The target is FlgN from Bacteriovoracales, a member of a family of bacterial flagellar export chaperones. The site lies on its helices, where the stretch from the late thirties to the fifties of the sequence runs alongside a later one, with leucines and isoleucines bordered by polar and charged side chains.

Target sequence: MDHRMKDKLALLYFEVTNLWKQFCEEHNELFNLTCDEYSLLLKSDLELLEEKINEKNECIARIGTLEMMRRDLIKDISALYPEKNIDSVSALLEVMSNYEIESNQKHLFRFNALLIDIIEKIQAQNKRNQLFINKALHSLQQIRIEASGKKNYSTYSAKGSAVTTST

Starting binder, a helical minibinder of 82 residues: SIERHVDALERLVSALEAVPDDDWAESARLQDEIESVRRELAAESDDPYVRAFAILVRAAQSSGAERPTYARWVREAIAFVR

Computed backbone of the complex, before any changes:
């Protein structure tokens, strides 16, 4: 009985660890695609940008599949160990951490730490991309205002400050 | 026509702004419709402003901007095209 439960837990640990490895691989690809997207935004290369965004969406879809697999795995593990109340990723990682201590393993811990690092890098790159989009919109809006002849001018505020006046 | 697509985008972004904060499915659906109209607009035009609008709207969605920021950027792009 305990032997069979230890074998099941070892198999579950291997499956969880492999799933986290796949999360790392796909998120690293997503990071690279997000960096490429930024470069193509700067170049205004619409055709290549659209192709890159398509690749990014395919990667996001694969991550979504991994998330569904994780949800199903949590359900399976919860059914095997109902007393542990494994109803979340956090609860799963706690149980697997205890298994790692008992089995002297560190693979899941390392992949989880790596995954967090990659997600943080993606988030930072997304913010850089958003900053450029905002800057580009403001630049385009200024061009439109000047072309329309509706530019509002501020009064000269200090010696040396540039002032634009319409006549 | 460019005007018809711009008017459609204005209707869609107004609808998006009205979606309750927790209705993620309706928000996602409206953003897909905005992307579809953006794609049609880009296919009809070689105008540099329309191309810039198309790039920025698609990049805004791809960048994961929160709904209020995305909606504001779509409205700013509409204003440039008009």

The structures and binding outcomes described here are all computed predictions, and none has been measured.

The starting binder meets the site mainly through its third and fourth helices. Each mutant is made from the running best and compared with it.

## A65R

Binder A65 sits in the loop between helices 3 and 4 and only grazes target Q130. With arginine there, predicted affinity falls, and the starting design remains the running best.

R65 lies against target I60, and the binder shifts on the target. Binder S62 loses its packing on target I53 and its backbone hydrogen bond to K56, while the salt bridge to target E50 passes from binder R38 to R51. The long, charged side chain may be hard to accommodate without moving its neighbours.

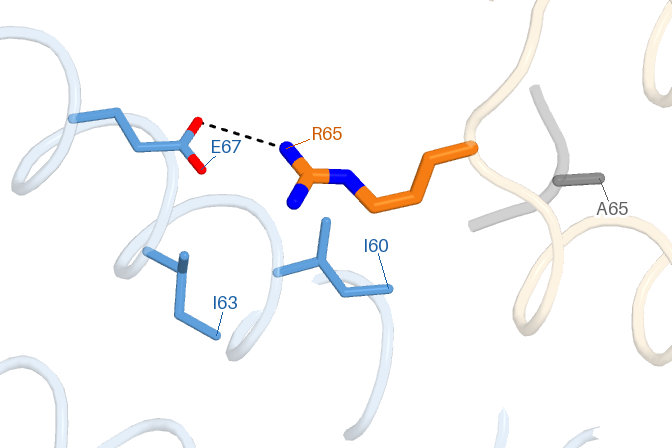
A65R near target I60, I63 and E67, with the old binder overlaid on the new pose, the old side chain in gray, the new one in orange and target residues in blue. Throughout, dashed lines are the polar contacts of just the one model drawn; some don't hold up in repeat predictions, and the text doesn't count them.

## F80Y

F80, on binder helix 4, rests against target L140, Q141 and R144 and makes a backbone hydrogen bond to R144. The tyrosine mutant is less likely to bind, by the model, and is dropped.

Y80 keeps the same partners, so the contacts do not explain the loss. Possibly the added hydroxyl is costly to shield from water when it gains no new hydrogen bond.

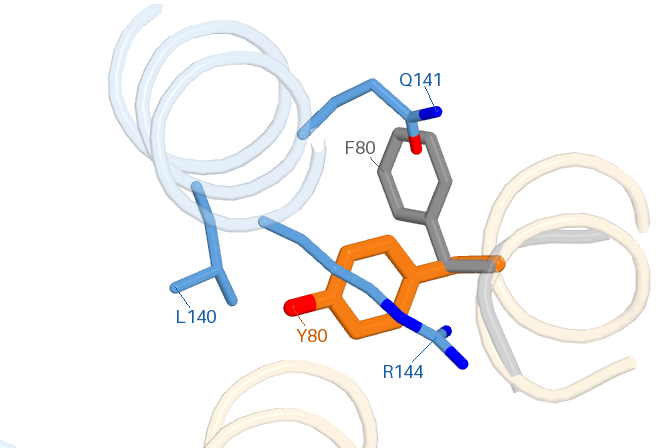
F80Y with target L140, Q141 and R144, the old binder overlaid on the new pose.

## A59Y

On binder helix 3, the methyl group of A59 meets target I133. Tyrosine in its place makes predicted affinity fall sharply, and alanine stays.

Y59 reaches target E37, L41, L49, I53, N129 and I133, and forms a hydrogen bond with N129. The broader reach does not pay off. A plausible reading is that the ring crowds a spot where the binder helix needs to sit close to the target.

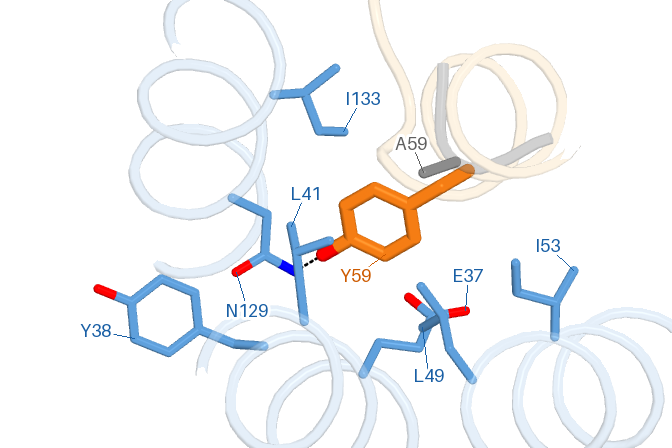
A59Y among target E37, L41, L49, I53, N129 and I133.

## R82W

R82, the binder's last residue, has no lasting contact with the target. By the model, tryptophan here makes the binder less likely to bind, so the running best is unchanged.

W82 finds no stable partner either, and the salt bridge from binder R38 to target E50 disappears. An exposed aromatic ring offers little in return for the lost charge, though the link to that distant bridge is unclear.

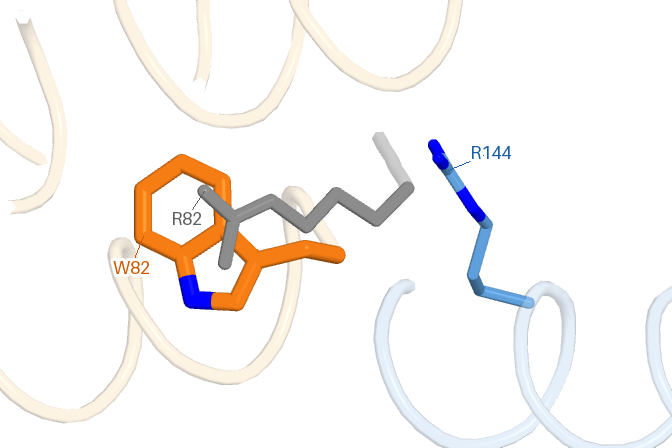
R82W with target R144.

## A65V

This mutation returns to the binder loop alanine that brushes target Q130. Predicted affinity rises, and A65V becomes the running best.

V65 now sits firmly against Q130. Glutamine has a polar tip, but its methylene groups offer a surface for a small hydrophobic neighbour. Valine seems just large enough to close the gap, without the displacement seen with arginine.

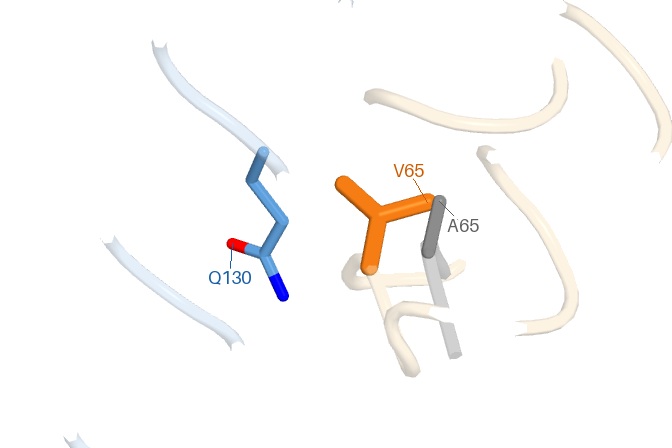
A65V beside target Q130.

## L56A

Binder L56, in the middle of helix 3, lies across target A136, L137 and L140. The alanine mutant is far less likely to bind, by the model, and leucine is retained.

A56 reaches only L137. Nearby, binder I55 and A59 pick up target S44 and L41, while I55 loses E50 and binder F80 loses Q141. Shortening the leucine probably leaves a hole in the hydrophobic centre of the interface that these adjustments cannot fill.

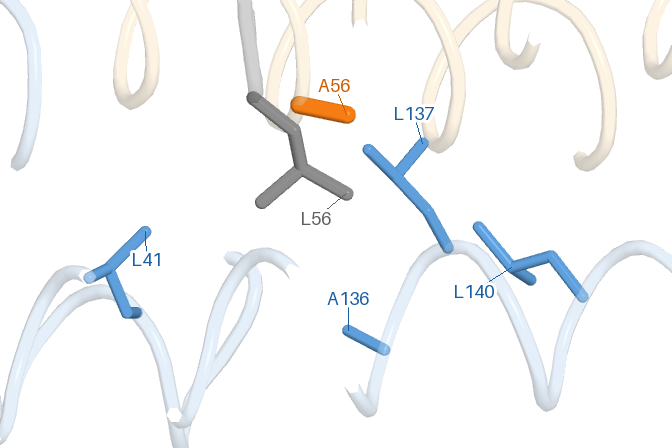
L56A with target L41, A136, L137 and L140.

## E76P

E76 lies within binder helix 4 and makes only glancing contact with target Q141. Proline brings a large fall in predicted affinity and is not carried forward.

The binder moves, leaving P76 faintly touching target S90. Binder V6 and D7 now meet target Q141, and binder E10 meets H138, but the links from binder R38, A52 and S62 to target E50, L140 and E37, respectively, are gone. Proline cannot donate a backbone hydrogen bond, so it likely disturbs a helix that presents interface residues on either side.

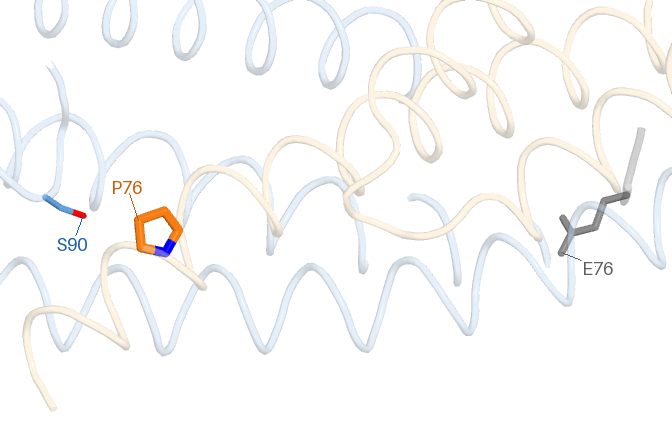
E76P with target S90, the old binder overlaid on the new pose.

## E33R

E33, on binder helix 2, makes no consistent contact with the target. With its charge reversed, the binder is more likely to bind, by the model. The running best is now E33R+A65V.

R33 also stays off the target, and the differences appear elsewhere. Binder V57 gains target L137, G64 gains a backbone hydrogen bond to Q130, and W73 trades Q130 for H138. The contacts of binder R38 with target E50 and of A52 with L140 are lost. The benefit looks indirect, perhaps through overall charge or the binder's own fold, and the contacts do not settle its cause.

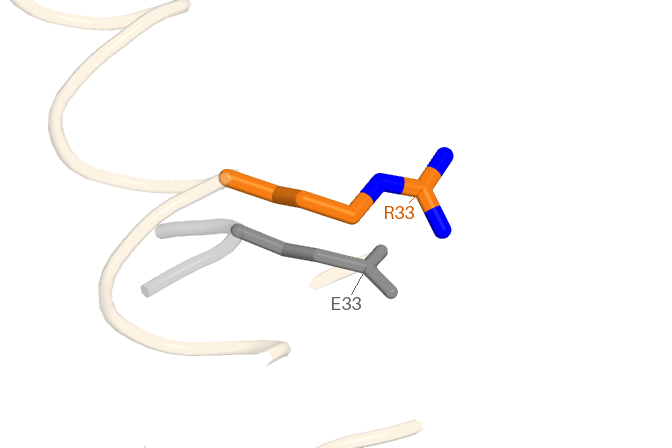
E33R, with no target residue close enough to be drawn.

## R58I

R58, on binder helix 3, forms a salt bridge with target E50, leans on I53 and donates a hydrogen bond to N54. Isoleucine leaves predicted affinity about level, and the running best keeps arginine.

I58 nestles against target L49, E50 and I53 as the binder shifts. Binder R38 and R51 form salt bridges to target E50 and E47, and A54 meets L46. At the other end, binder Y49 lets go of target L140 and I143, and F53 lets go of L137. The gains and losses appear to cancel.

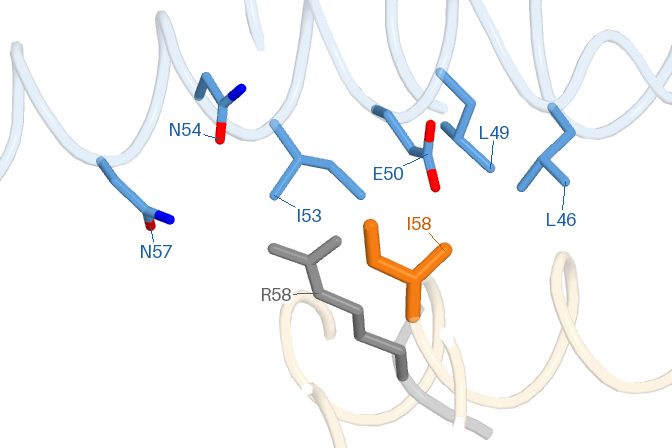
R58I with target L46, L49, E50, I53, N54 and N57.

## W73Y

W73, on binder helix 4, forms a hydrogen bond with target N134 and covers L137, H138 and Q141. Predicted affinity rises with tyrosine, making E33R+A65V+W73Y the running best.

Y73 keeps the bond to N134 and the packing on L137, but gives up H138 and Q141. Binder L56, V57 and G64 also lose their respective contacts with target L140, L137 and Q130. The gain therefore does not come from touching more of the target. The smaller ring may simply fit more comfortably while still offering both a hydrophobic face and a polar group.

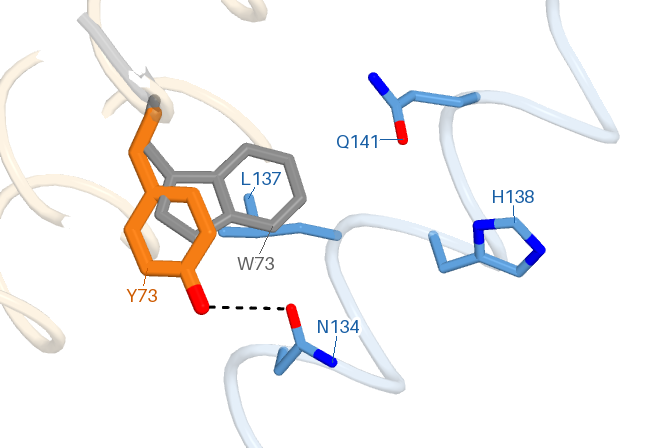
W73Y with target N134, L137, H138 and Q141.

## A60I

Binder A60, late in helix 3, is at the edge of contact with target I133. By the model, the isoleucine mutant is much less likely to bind, and it is set aside.

I60 presses on target I133 and L137, and binder S63 gains a backbone hydrogen bond to N126. However, binder I55 loses target L46, and S62 loses E37 and I53. The added bulk probably levers helix 3 away from that side of the site.

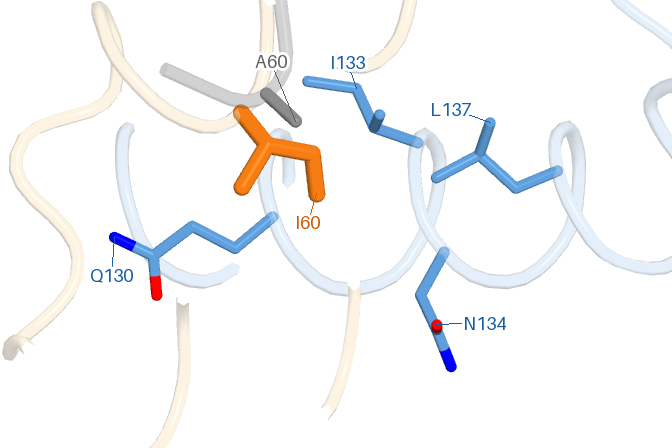
A60I with target Q130, I133, N134 and L137.

## R72W

R72, on binder helix 4, just skims target N134. When it becomes tryptophan, predicted affinity falls, so arginine stays.

W72 settles on target H138, and binder I55 gains L49. Meanwhile binder S62 loses its hydrogen bond to target E37, and F80 loses Q141. The new contact at the rim seems to be worth less than those it disturbs.

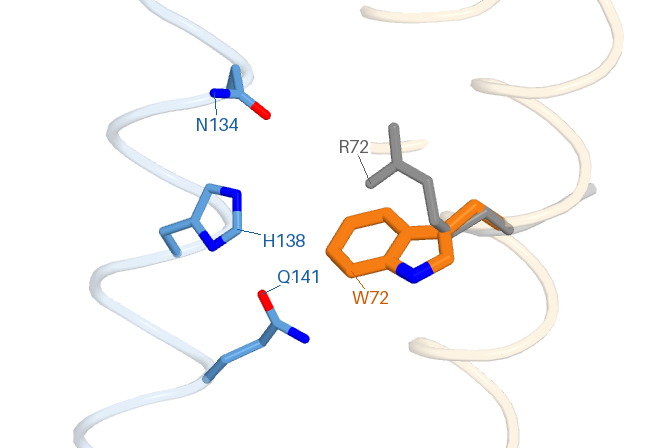
R72W with target N134, H138 and Q141.

## I55E

Binder I55, on helix 3, lies against target L46 and E50. Glutamate makes the design far less likely to bind, by the model, and the running best stands.

E55 places a negative charge close to target E50, and the binder changes position. Repulsion between the carboxylates, together with the loss of hydrophobic cover for L46, is the likely cause.

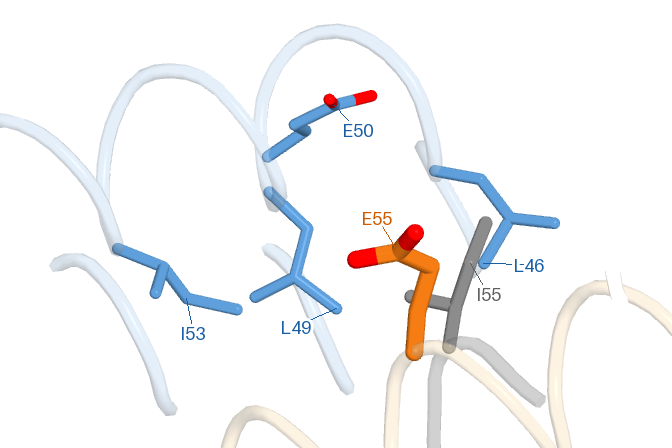
I55E with target L46, L49, E50 and I53.

## G64Y

G64, in the binder loop after helix 3, lightly touches target Q130. Predicted affinity falls steeply with tyrosine, and glycine is kept.

Y64 has no persistent target partner. Binder I55, V57 and A59 gain target L49, L137 and I53, respectively, but S62 loses E37 and I53, and S63 loses its backbone hydrogen bond to Q130. Glycine allows backbone angles that strain other residues, and the turn may need them to position both serines.

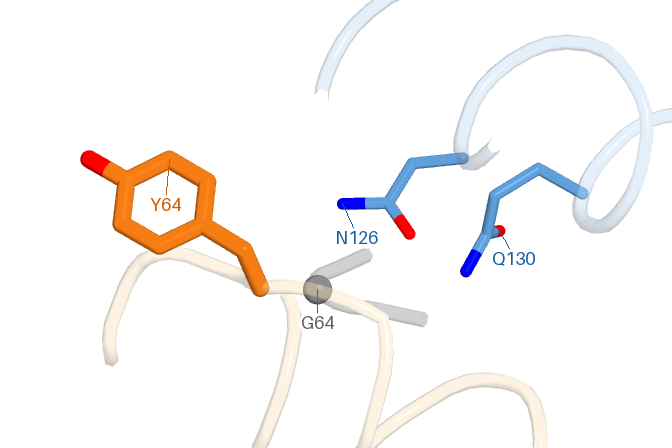
G64Y near target N126 and Q130.

## A59V

Binder A59, still in contact with target I133, is changed to valine. The mutant is less likely to bind, by the model, and is not kept.

V59 touches target E37, L41, L49, I53 and I133, and binder A60 also meets I133. As with tyrosine, extra contact brings a loss, though a milder one. Both results suggest a tight space, and valine's branched side chain is also less suited to a helix than alanine's.

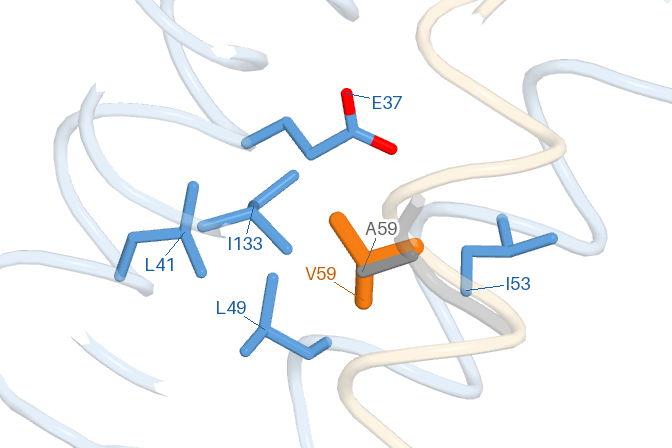
A59V among target E37, L41, L49, I53 and I133.

## V50I

V50, near the start of binder helix 3, makes only marginal contact with target R144. Predicted affinity is essentially unchanged with isoleucine, and valine stays.

I50 is just as loosely associated with R144, so the extra carbon apparently finds nothing to fill.

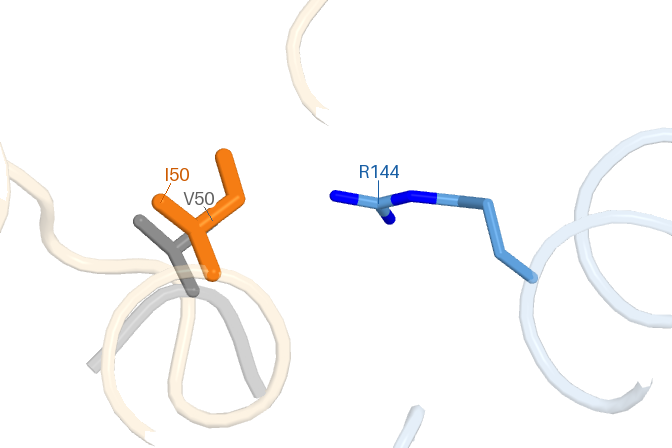
V50I near target R144.

## What the target favors

The best design overall is E33R+A65V+W73Y. It has a confidently predicted interface and, by the model, is far more likely to bind than the starting design.

Final binder sequence: SIERHVDALERLVSALEAVPDDDWAESARLQDRIESVRRELAAESDDPYVRAFAILVRAAQSSGVERPTYARYVREAIAFVR

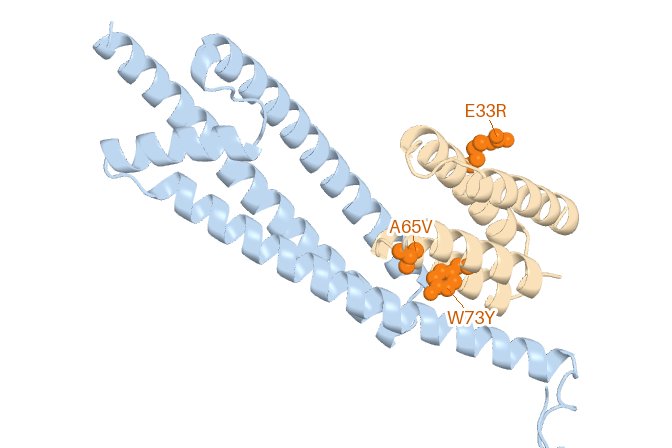
The final complex, with the target in pale blue, the binder in pale orange and the side chains that differ from the start as orange spheres.

The predictions favor hydrophobic side chains of the right size over the target's nonpolar centre. Binder L56 covers target A136 and L137, and I55 covers L46. Binder Y49, F53 and F80 gather around target L140, although only F80 was varied, with phenylalanine preferred to tyrosine. Facing target I133, binder positions 59 and 60 do best as alanine.

At the polar margins, the model prefers binder Y73 for bonding to target N134 while resting on L137, and a compact V65 against Q130. Binder G64 appears to support the turn where S62 bonds to target E37 and K56, and S63 to Q130. Binder R38 and R58 pair with target E50, although isoleucine serves about as well at 58, and binder D47 pairs with target R144. Away from the interface, arginine is favored over glutamate at binder position 33, for uncertain reasons.

The predictions argue against shrinking binder L56, placing an acid at 55 beside target E50, putting proline within helix 4, and adding bulk at binder positions 59, 60, 64, 72 or 82. On this surface, a side chain that touches more of the target often lowers predicted affinity, so each new contact has to be weighed against the fit around it.